# Substitutions in a minibinder against a tetratricopeptide repeat protein

The target was a tetratricopeptide repeat-containing protein from Tessaracoccus bendigoensis.

Target sequence: MPVYERIGDTRSRAVTMGKIADILARQGQVVEALSLWLEALPVFESIQEPFSIGFAAIRIAQLQHFADEDSAARISLDKAESAFSSVDNADGVAACQKLRRAWFEER

Starting binder sequence: MASRRARRRARRLRKFLEADKELGEIFLEILKNAEKRGQPVNPSTRKWFEERVQEYIEAYREAQ

Folding the sequences together gives this model.
């Protein structure tokens, strides 16, 4: 078994948590889904992968918004925007701004 | 009465799955444009999101 797989085990585990979390969310188990995504996000932060941080944070924000926890959702969305901004990804920043408008300003 | 509750739950699920599909499409566009701009994305990260977009599309289609 390749030794480098141990270096990637933490990332692979976080990816797997996201997959399971999305299955749970589609089954209506939002609390469990959020718990797994919230465990995965620090892993992506620790390995400094801005795209993974941004995607995970957007997903967390979506689940929080679905659960009517908009204060938390705004914080998560701000984190996602910061992650995409840190690498000058304008599309990621624009996506966060679009979601913020759709979720918090069109009501 | 029971049918009203079931319809409301089904409507919430469909809205959630539609949002999932739209988010997946947004993720793909972010990845594609990052590559066009020379902002390479880790291959494992790209594969992860491509797989997730497919899963979102399949879930949405099955809920139709």
């Amino acid at each position: 078994m390749p030794v480098y797989e141990r270096i990637g085990d933490t990332r692979s585990r976080a990816v797997t948590m996201g997959k399971i979390a999305d299955i749970l969310a589609r089954q209506g188990q939002v609390v469990e889904a959020l718990s797994l995504w919230l465990e995965a996000l620090p892993v992506f932060e620790s390995i400094q992968e801005p795209f993974s941080i941004g995607f995970a944070a957007i997903r967390i924000a979506q689940l929080q918004h679905f659960a009517d926890e908009d204060s938390a959702a705004r914080i998560s969305l701000d984190k996602a925007e910061s992650a995409f901004s840190s690498v000058d990804n304008a599309d990621g920043v624009a996506a966060c701004q679009k979601l913020r408008r759709a979720w918090f300003e069109e009501r | 009465m029971a049918s009203r509750r079931a319809r409301r739950r089904a409507r919430r699920l469909r809205k959630f799955l539609e949002a999932d599909k739209e988010l997946g499409e947004i993720f793909l566009e972010i990845l594609k444009n990052a590559e066009k701009r020379g902002q390479p994305v880790n291959p494992s990260t790209r594969k992860w999101f491509e797989e997730r977009v497919q899963e979102y599309i399949e879930a949405y289609r099955e809920a139709q």

All structures and binding effects described here were computed by prediction, and none was measured in a laboratory.

## Nonpolar and charged sites on the two helices

For this binder, leucine in place of Phe16 was predicted to help binding. In the first helix, phenylalanine had rested against target Ala25, Leu63 and Phe66; leucine kept Ala25 and Phe66, while binder Leu23 and Tyr56 gained contact with target Arg59. The smaller side chain may have let the helices settle more closely. This mutant became the parent.

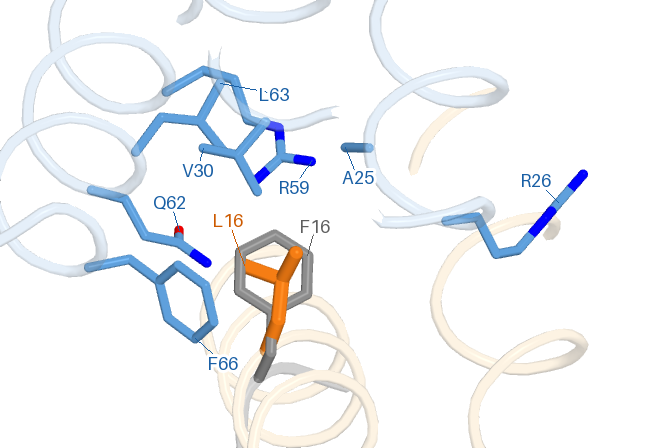
Leucine in place of Phe16 near target Ala25, Leu63 and Phe66, with the old side chain gray, the new one orange and target residues blue. Here and below, any dashes link polar atoms that lie close in one sampled model; the text follows the consensus of the predictions, so the two can differ.

A mutant with arginine in place of Glu55, in the second helix, was built from the parent and modelled as a much weaker binder. Glutamate had only grazed target Arg26, and arginine grazed both Arg26 and Asp22. Binder Tyr56 lost its hydrogen bond to target Asp22. A positive charge beside Arg26 was probably unfavorable, and the parent was kept.

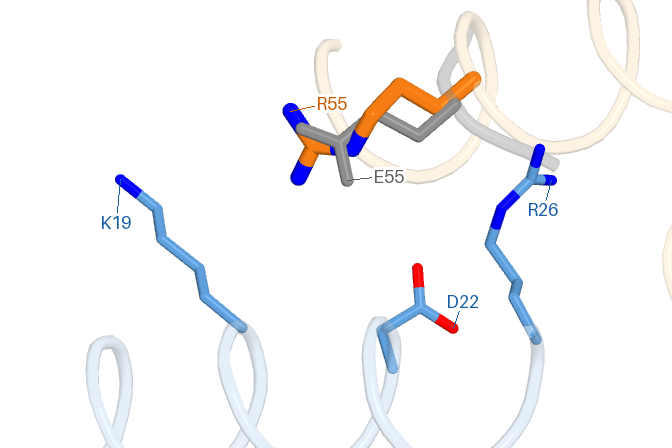
Arginine in place of Glu55, with target Lys19, Asp22 and Arg26.

With tryptophan in place of Phe49, predicted affinity rose sharply. Phenylalanine in the second helix had touched target Phe51 and Phe55. Tryptophan lay against target Trp37, Ser52, Phe55 and Ala56 and hydrogen-bonded to Ser52, while binder Ile30 and Leu31 also reached Phe55. The indole ring apparently filled the site better and added a donor that phenylalanine lacks. This mutant became the parent.

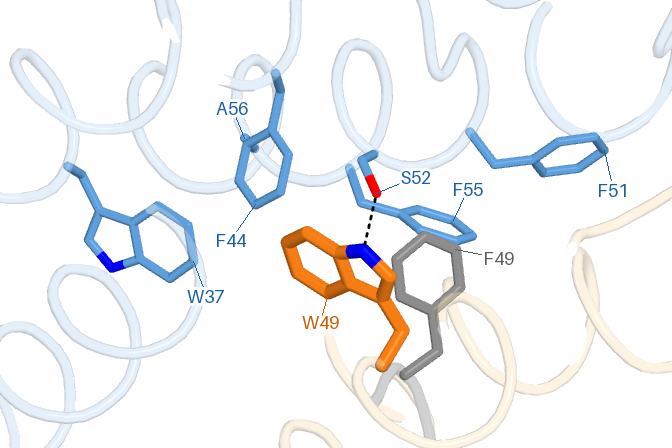
Tryptophan in place of Phe49, with target Trp37, Phe51, Ser52, Phe55 and Ala56.

## Polar contacts of the helices and loop

Leucine in place of Asp20 hindered binding in the prediction. From the first helix, aspartate had formed a salt bridge with target Arg59 and a hydrogen bond to Gln62. Leucine merely leaned on Arg59, and binder Tyr56 lost its hold on that arginine too. Nonpolar contact seemed a poor exchange for charge pairing, and the substitution was dropped.

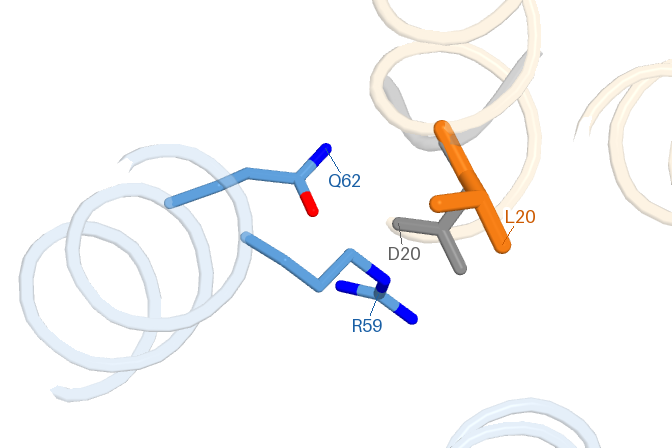
Leucine in place of Asp20, with target Arg59 and Gln62.

The mutant carrying leucine in place of Glu62 was computed to bind more weakly than the parent and was set aside. Near the end of the second helix, glutamate had paired with target Arg26, whereas leucine found no stable partner. Loss of that salt bridge was the likely cost.

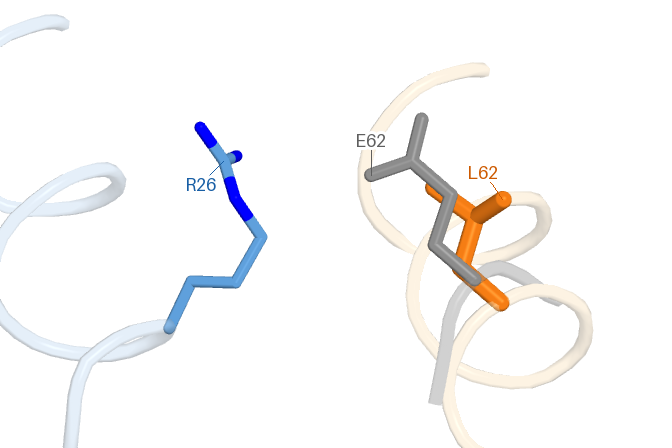
Leucine in place of Glu62, with target Arg26.

When lysine was put in place of Gln39, in the binder's loop, predicted affinity held. Glutamine had hydrogen-bonded to target Asn89 and the backbone of Val87 and Asp88; lysine simply rested on Val87. Those bonds may have contributed little, as often happens where water competes for them. The parent was retained.

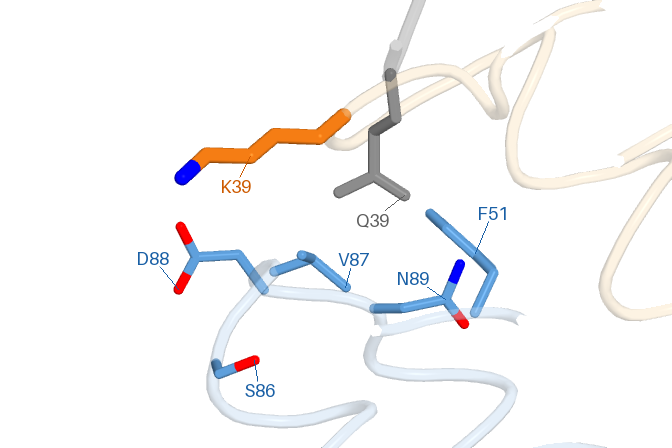
Lysine in place of Gln39, with target Val87, Asp88 and Asn89.

Tyrosine in place of Arg52 was predicted to hinder binding severely. Arginine in the second helix had lain along target Lys19 and formed a salt bridge with Asp22. Tyrosine touched Lys19, Asp22 and Trp37 but offered no charge, and binder Trp48 and Trp49 lost contact with target Gly18 and Ala56, respectively. Both the missing charge and the ring's bulk may have contributed. Arginine was kept.

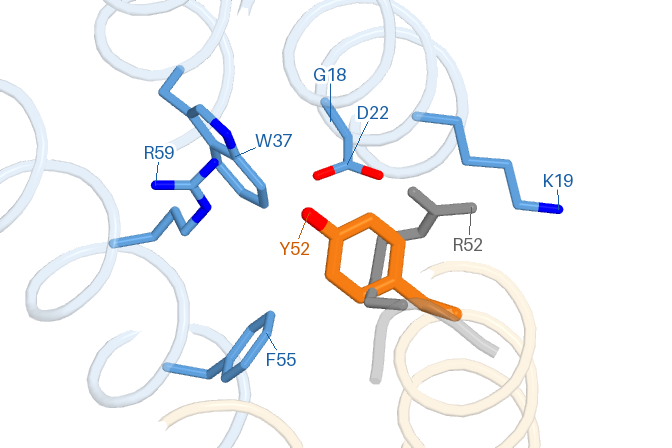
Tyrosine in place of Arg52, with target Lys19, Asp22 and Trp37.

## Sites facing target Phe66, Arg11 and Arg26

A mutant with isoleucine in place of Leu16 was modelled as a weaker binder than the parent and was not kept. Both isomers contacted target Phe66, so the direct contact did not explain the difference. Branching near the backbone may have shifted the binder, since its Glu62 lost the salt bridge to target Arg26.

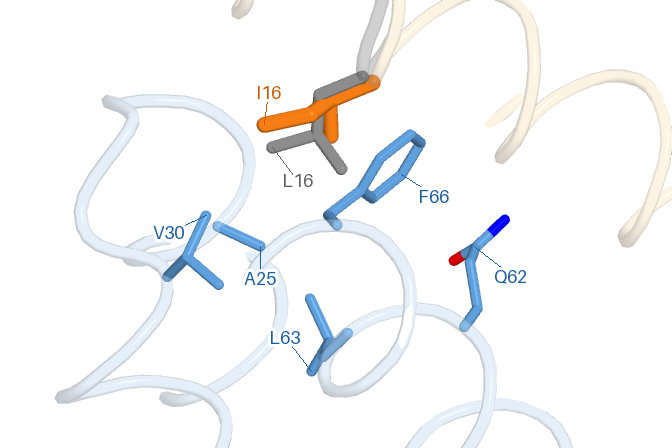
Isoleucine in place of Leu16, with target Ala25, Leu63 and Phe66.

With serine in place of Thr45, predicted affinity fell steeply. Threonine, early in the second helix, had hydrogen-bonded to target Arg11 and Glu49. The mutant could not be placed reliably on the target, so its contacts were unknown. Because serine retains the hydroxyl, the missing methyl group was a possible cause. Threonine stayed.

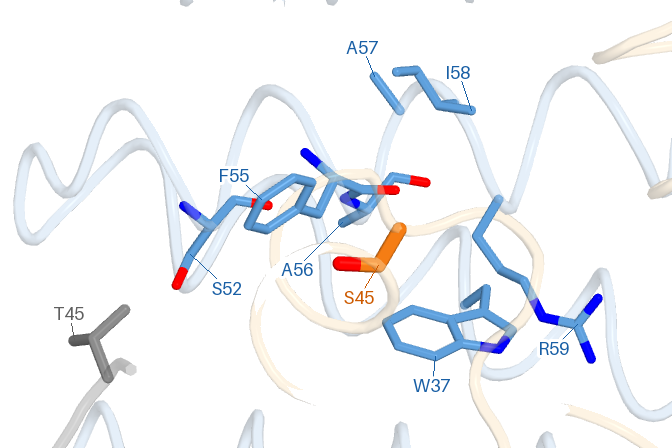
Serine in place of Thr45, laid onto the parent's pose, with target Trp37, Ser52, Phe55 and Ala56.

Valine in place of Glu55 was expected to hinder binding. In this parent, glutamate formed a salt bridge with target Arg26, which valine scarcely reached. Binder Glu62 also lost its bridge to Arg26, suggesting that the site depended on acidic partners. The parent was unchanged.

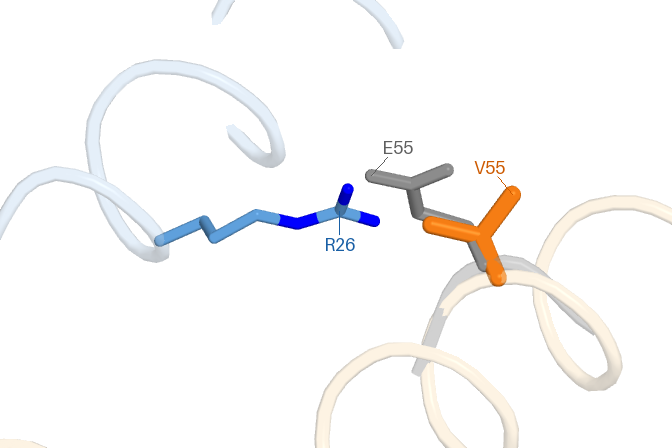
Valine in place of Glu55, with target Arg26.

The mutant with alanine in place of Leu16 was predicted to be weaker than the parent and was discarded. Alanine made only glancing contact with target Phe66, and binder Arg12 and Asp20 lost contact with target Phe66 and Gln62, respectively. A methyl group was probably too short to cover the surface that leucine had.

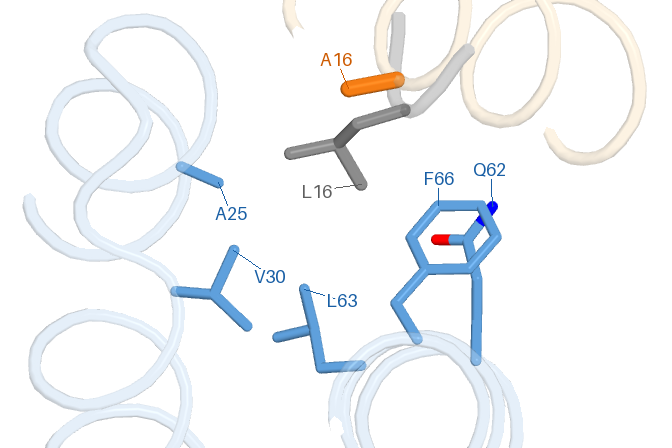
Alanine in place of Leu16, with target Ala25, Gln62 and Phe66.

## Surfaces around target Trp37 and Phe51

When phenylalanine was put in place of Trp48, computed affinity rose. Tryptophan in the second helix had contacted target Val15, Gly18, Trp37 and Phe44; phenylalanine sat against Val15, Lys19 and Trp37. Binder Arg52 now reached target Trp37, and binder Gln39 reached target Phe51. The smaller ring may have left more room for its neighbors, including Trp49. This mutant became the parent.

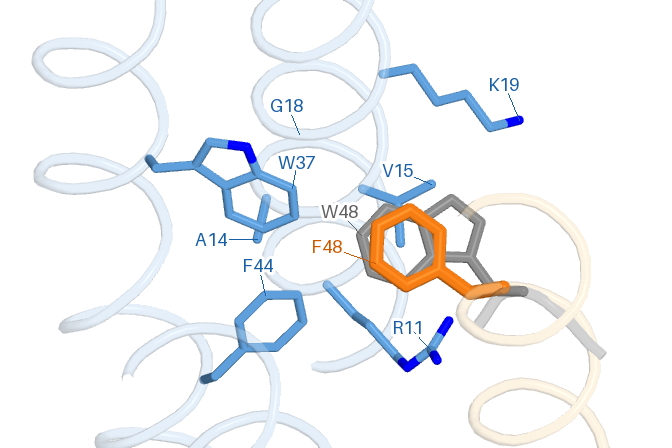
Phenylalanine in place of Trp48, with target Val15, Gly18, Lys19, Trp37 and Phe44.

Valine in place of Ala34, late in the first helix, was predicted to hinder binding. Either residue touched target Phe51, but with valine, binder Leu17 and Glu55 no longer packed against target Arg26. The extra bulk may have tilted the binder, and valine is also less favorable in a helix. Alanine was retained.

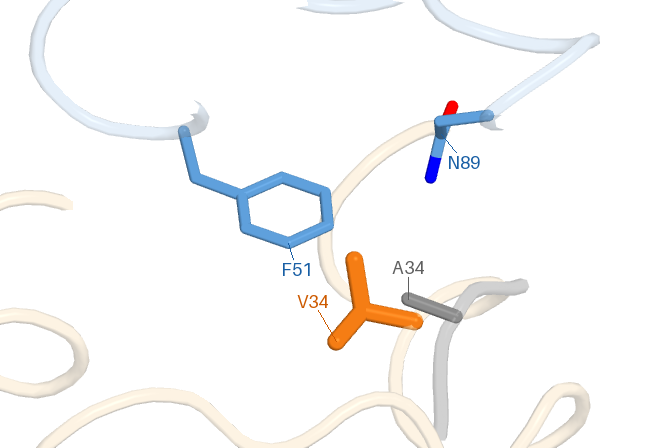
Valine in place of Ala34, with target Phe51 and Asn89.

A mutant with glutamate in place of Ile30 was modelled as a far weaker binder and was not carried forward. From the first helix, isoleucine had nestled among target Phe55, Phe84, Asp91 and Gly92. Glutamate hydrogen-bonded to Asn89 and the Gly92 backbone, but lost Phe84 and brought its negative charge close to Asp91. Repulsion and the cost of burying a charge probably outweighed the new bonds.

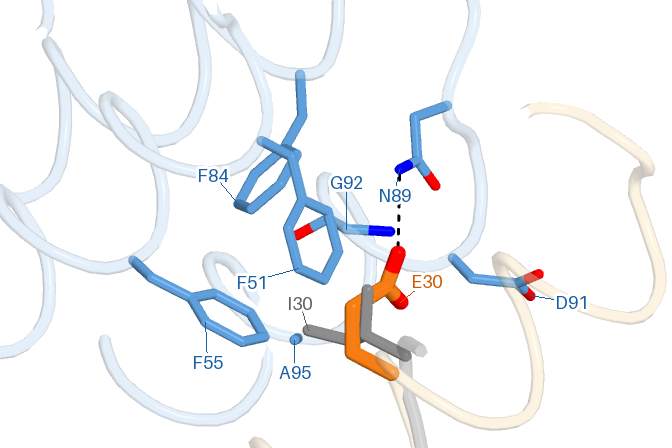
Glutamate in place of Ile30, with target Phe55, Phe84, Asn89, Asp91 and Gly92.

## The rim and the target Phe55 surface

With lysine in place of Arg12, predicted affinity was essentially unchanged. Arginine in the first helix had lain against target Phe66 and hydrogen-bonded to its backbone, whereas lysine only brushed it. This peripheral contact appeared dispensable, and the parent was kept.

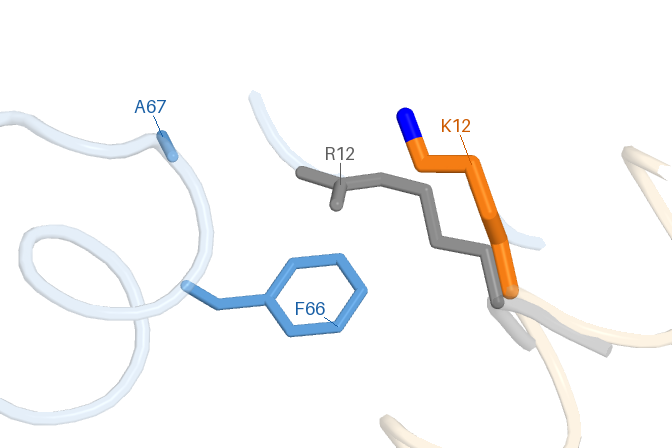
Lysine in place of Arg12, with target Phe66 and Ala67.

Valine in place of Thr45 was computed to be binding-neutral. Threonine's hydrogen bonds to target Arg11 and Glu49 gave way to simple packing on Glu49. Together with the serine mutant, made on an earlier parent, this suggested that the branched shape shared by threonine and valine mattered more than the hydroxyl. The substitution was not adopted.

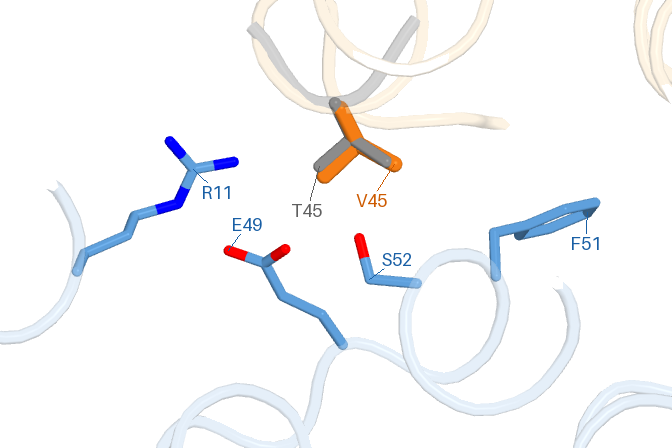
Valine in place of Thr45, with target Arg11 and Glu49.

The mutant bearing leucine in place of Glu55 was predicted to bind less well than the parent and was dropped. Leucine packed against target Asp22 and Arg26 but could not replace glutamate's salt bridge to Arg26. With the arginine and valine mutants, this pointed to a preference for negative charge over nonpolar contact.

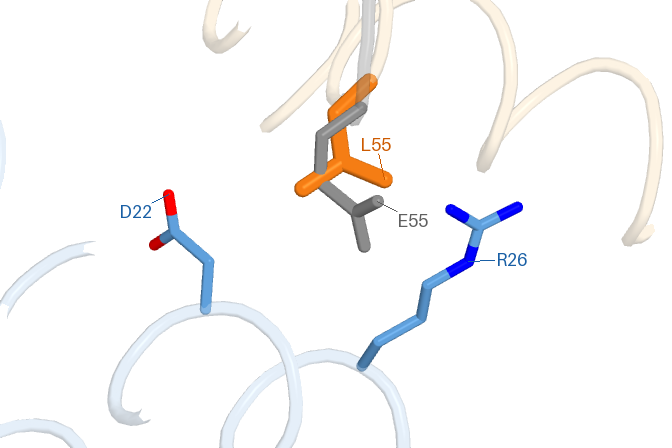
Leucine in place of Glu55, with target Asp22 and Arg26.

When methionine was put in place of Phe27, modelled affinity fell. The ring, in the first helix, had spanned target Phe55 and Ile58, while methionine kept only Phe55. A narrow, flexible side chain probably covered this patch less well, and phenylalanine was retained.

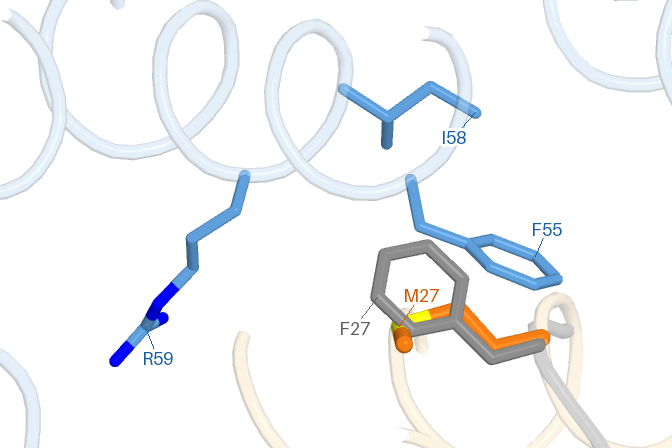
Methionine in place of Phe27, with target Phe55 and Ile58.

Glutamate in place of Ser44, at the start of the second helix, made little difference to predicted binding. Serine had hydrogen-bonded through its backbone to target Arg11, and glutamate formed a salt bridge with the same residue. One polar contact seemed to have been traded for another of similar worth, and the parent stood.

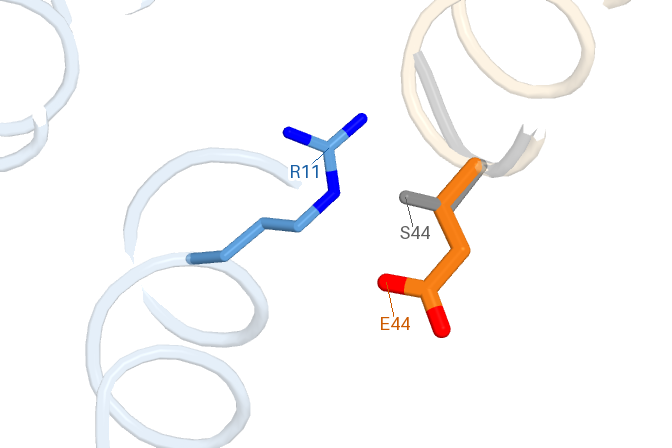
Glutamate in place of Ser44, with target Arg11.

## The interface as a whole

The best design carried leucine in place of Phe16, phenylalanine in place of Trp48 and tryptophan in place of Phe49. It was predicted to bind far better than the starting design, with a confidently modelled interface.

Final binder sequence: MASRRARRRARRLRKLLEADKELGEIFLEILKNAEKRGQPVNPSTRKFWEERVQEYIEAYREAQ

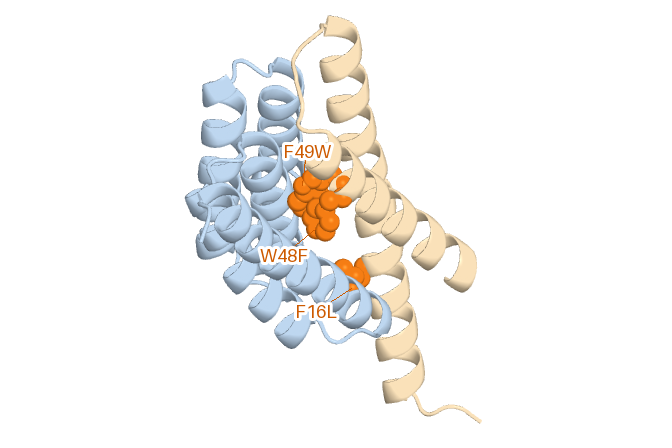
The final complex, with the target pale blue, the binder pale orange and side chains that differ from the start as orange spheres.

The predictions favored a closely fitted nonpolar center around target Trp37 and Phe55. The binder did best with tryptophan at 49, which also hydrogen-bonded to target Ser52, the smaller phenylalanine at 48, phenylalanine at 27 and isoleucine at 30. Nearby, they favored a small residue at binder position 34 against target Phe51 and a branched threonine or valine at 45. At position 16, facing target Phe66, leucine was preferred to phenylalanine, isoleucine and alanine.

Around this center, the predictions favored complementary charges: binder Asp20 for target Arg59, binder Arg52 for target Asp22, and binder Glu55 and Glu62 for target Arg26. Binder positions 12, 39 and 44 tolerated the polar alternatives tried. The changes to avoid were uncharged replacements in those key salt bridges and, most strongly, like charges beside target Arg26 or Asp91, tyrosine at binder position 52 and serine at 45.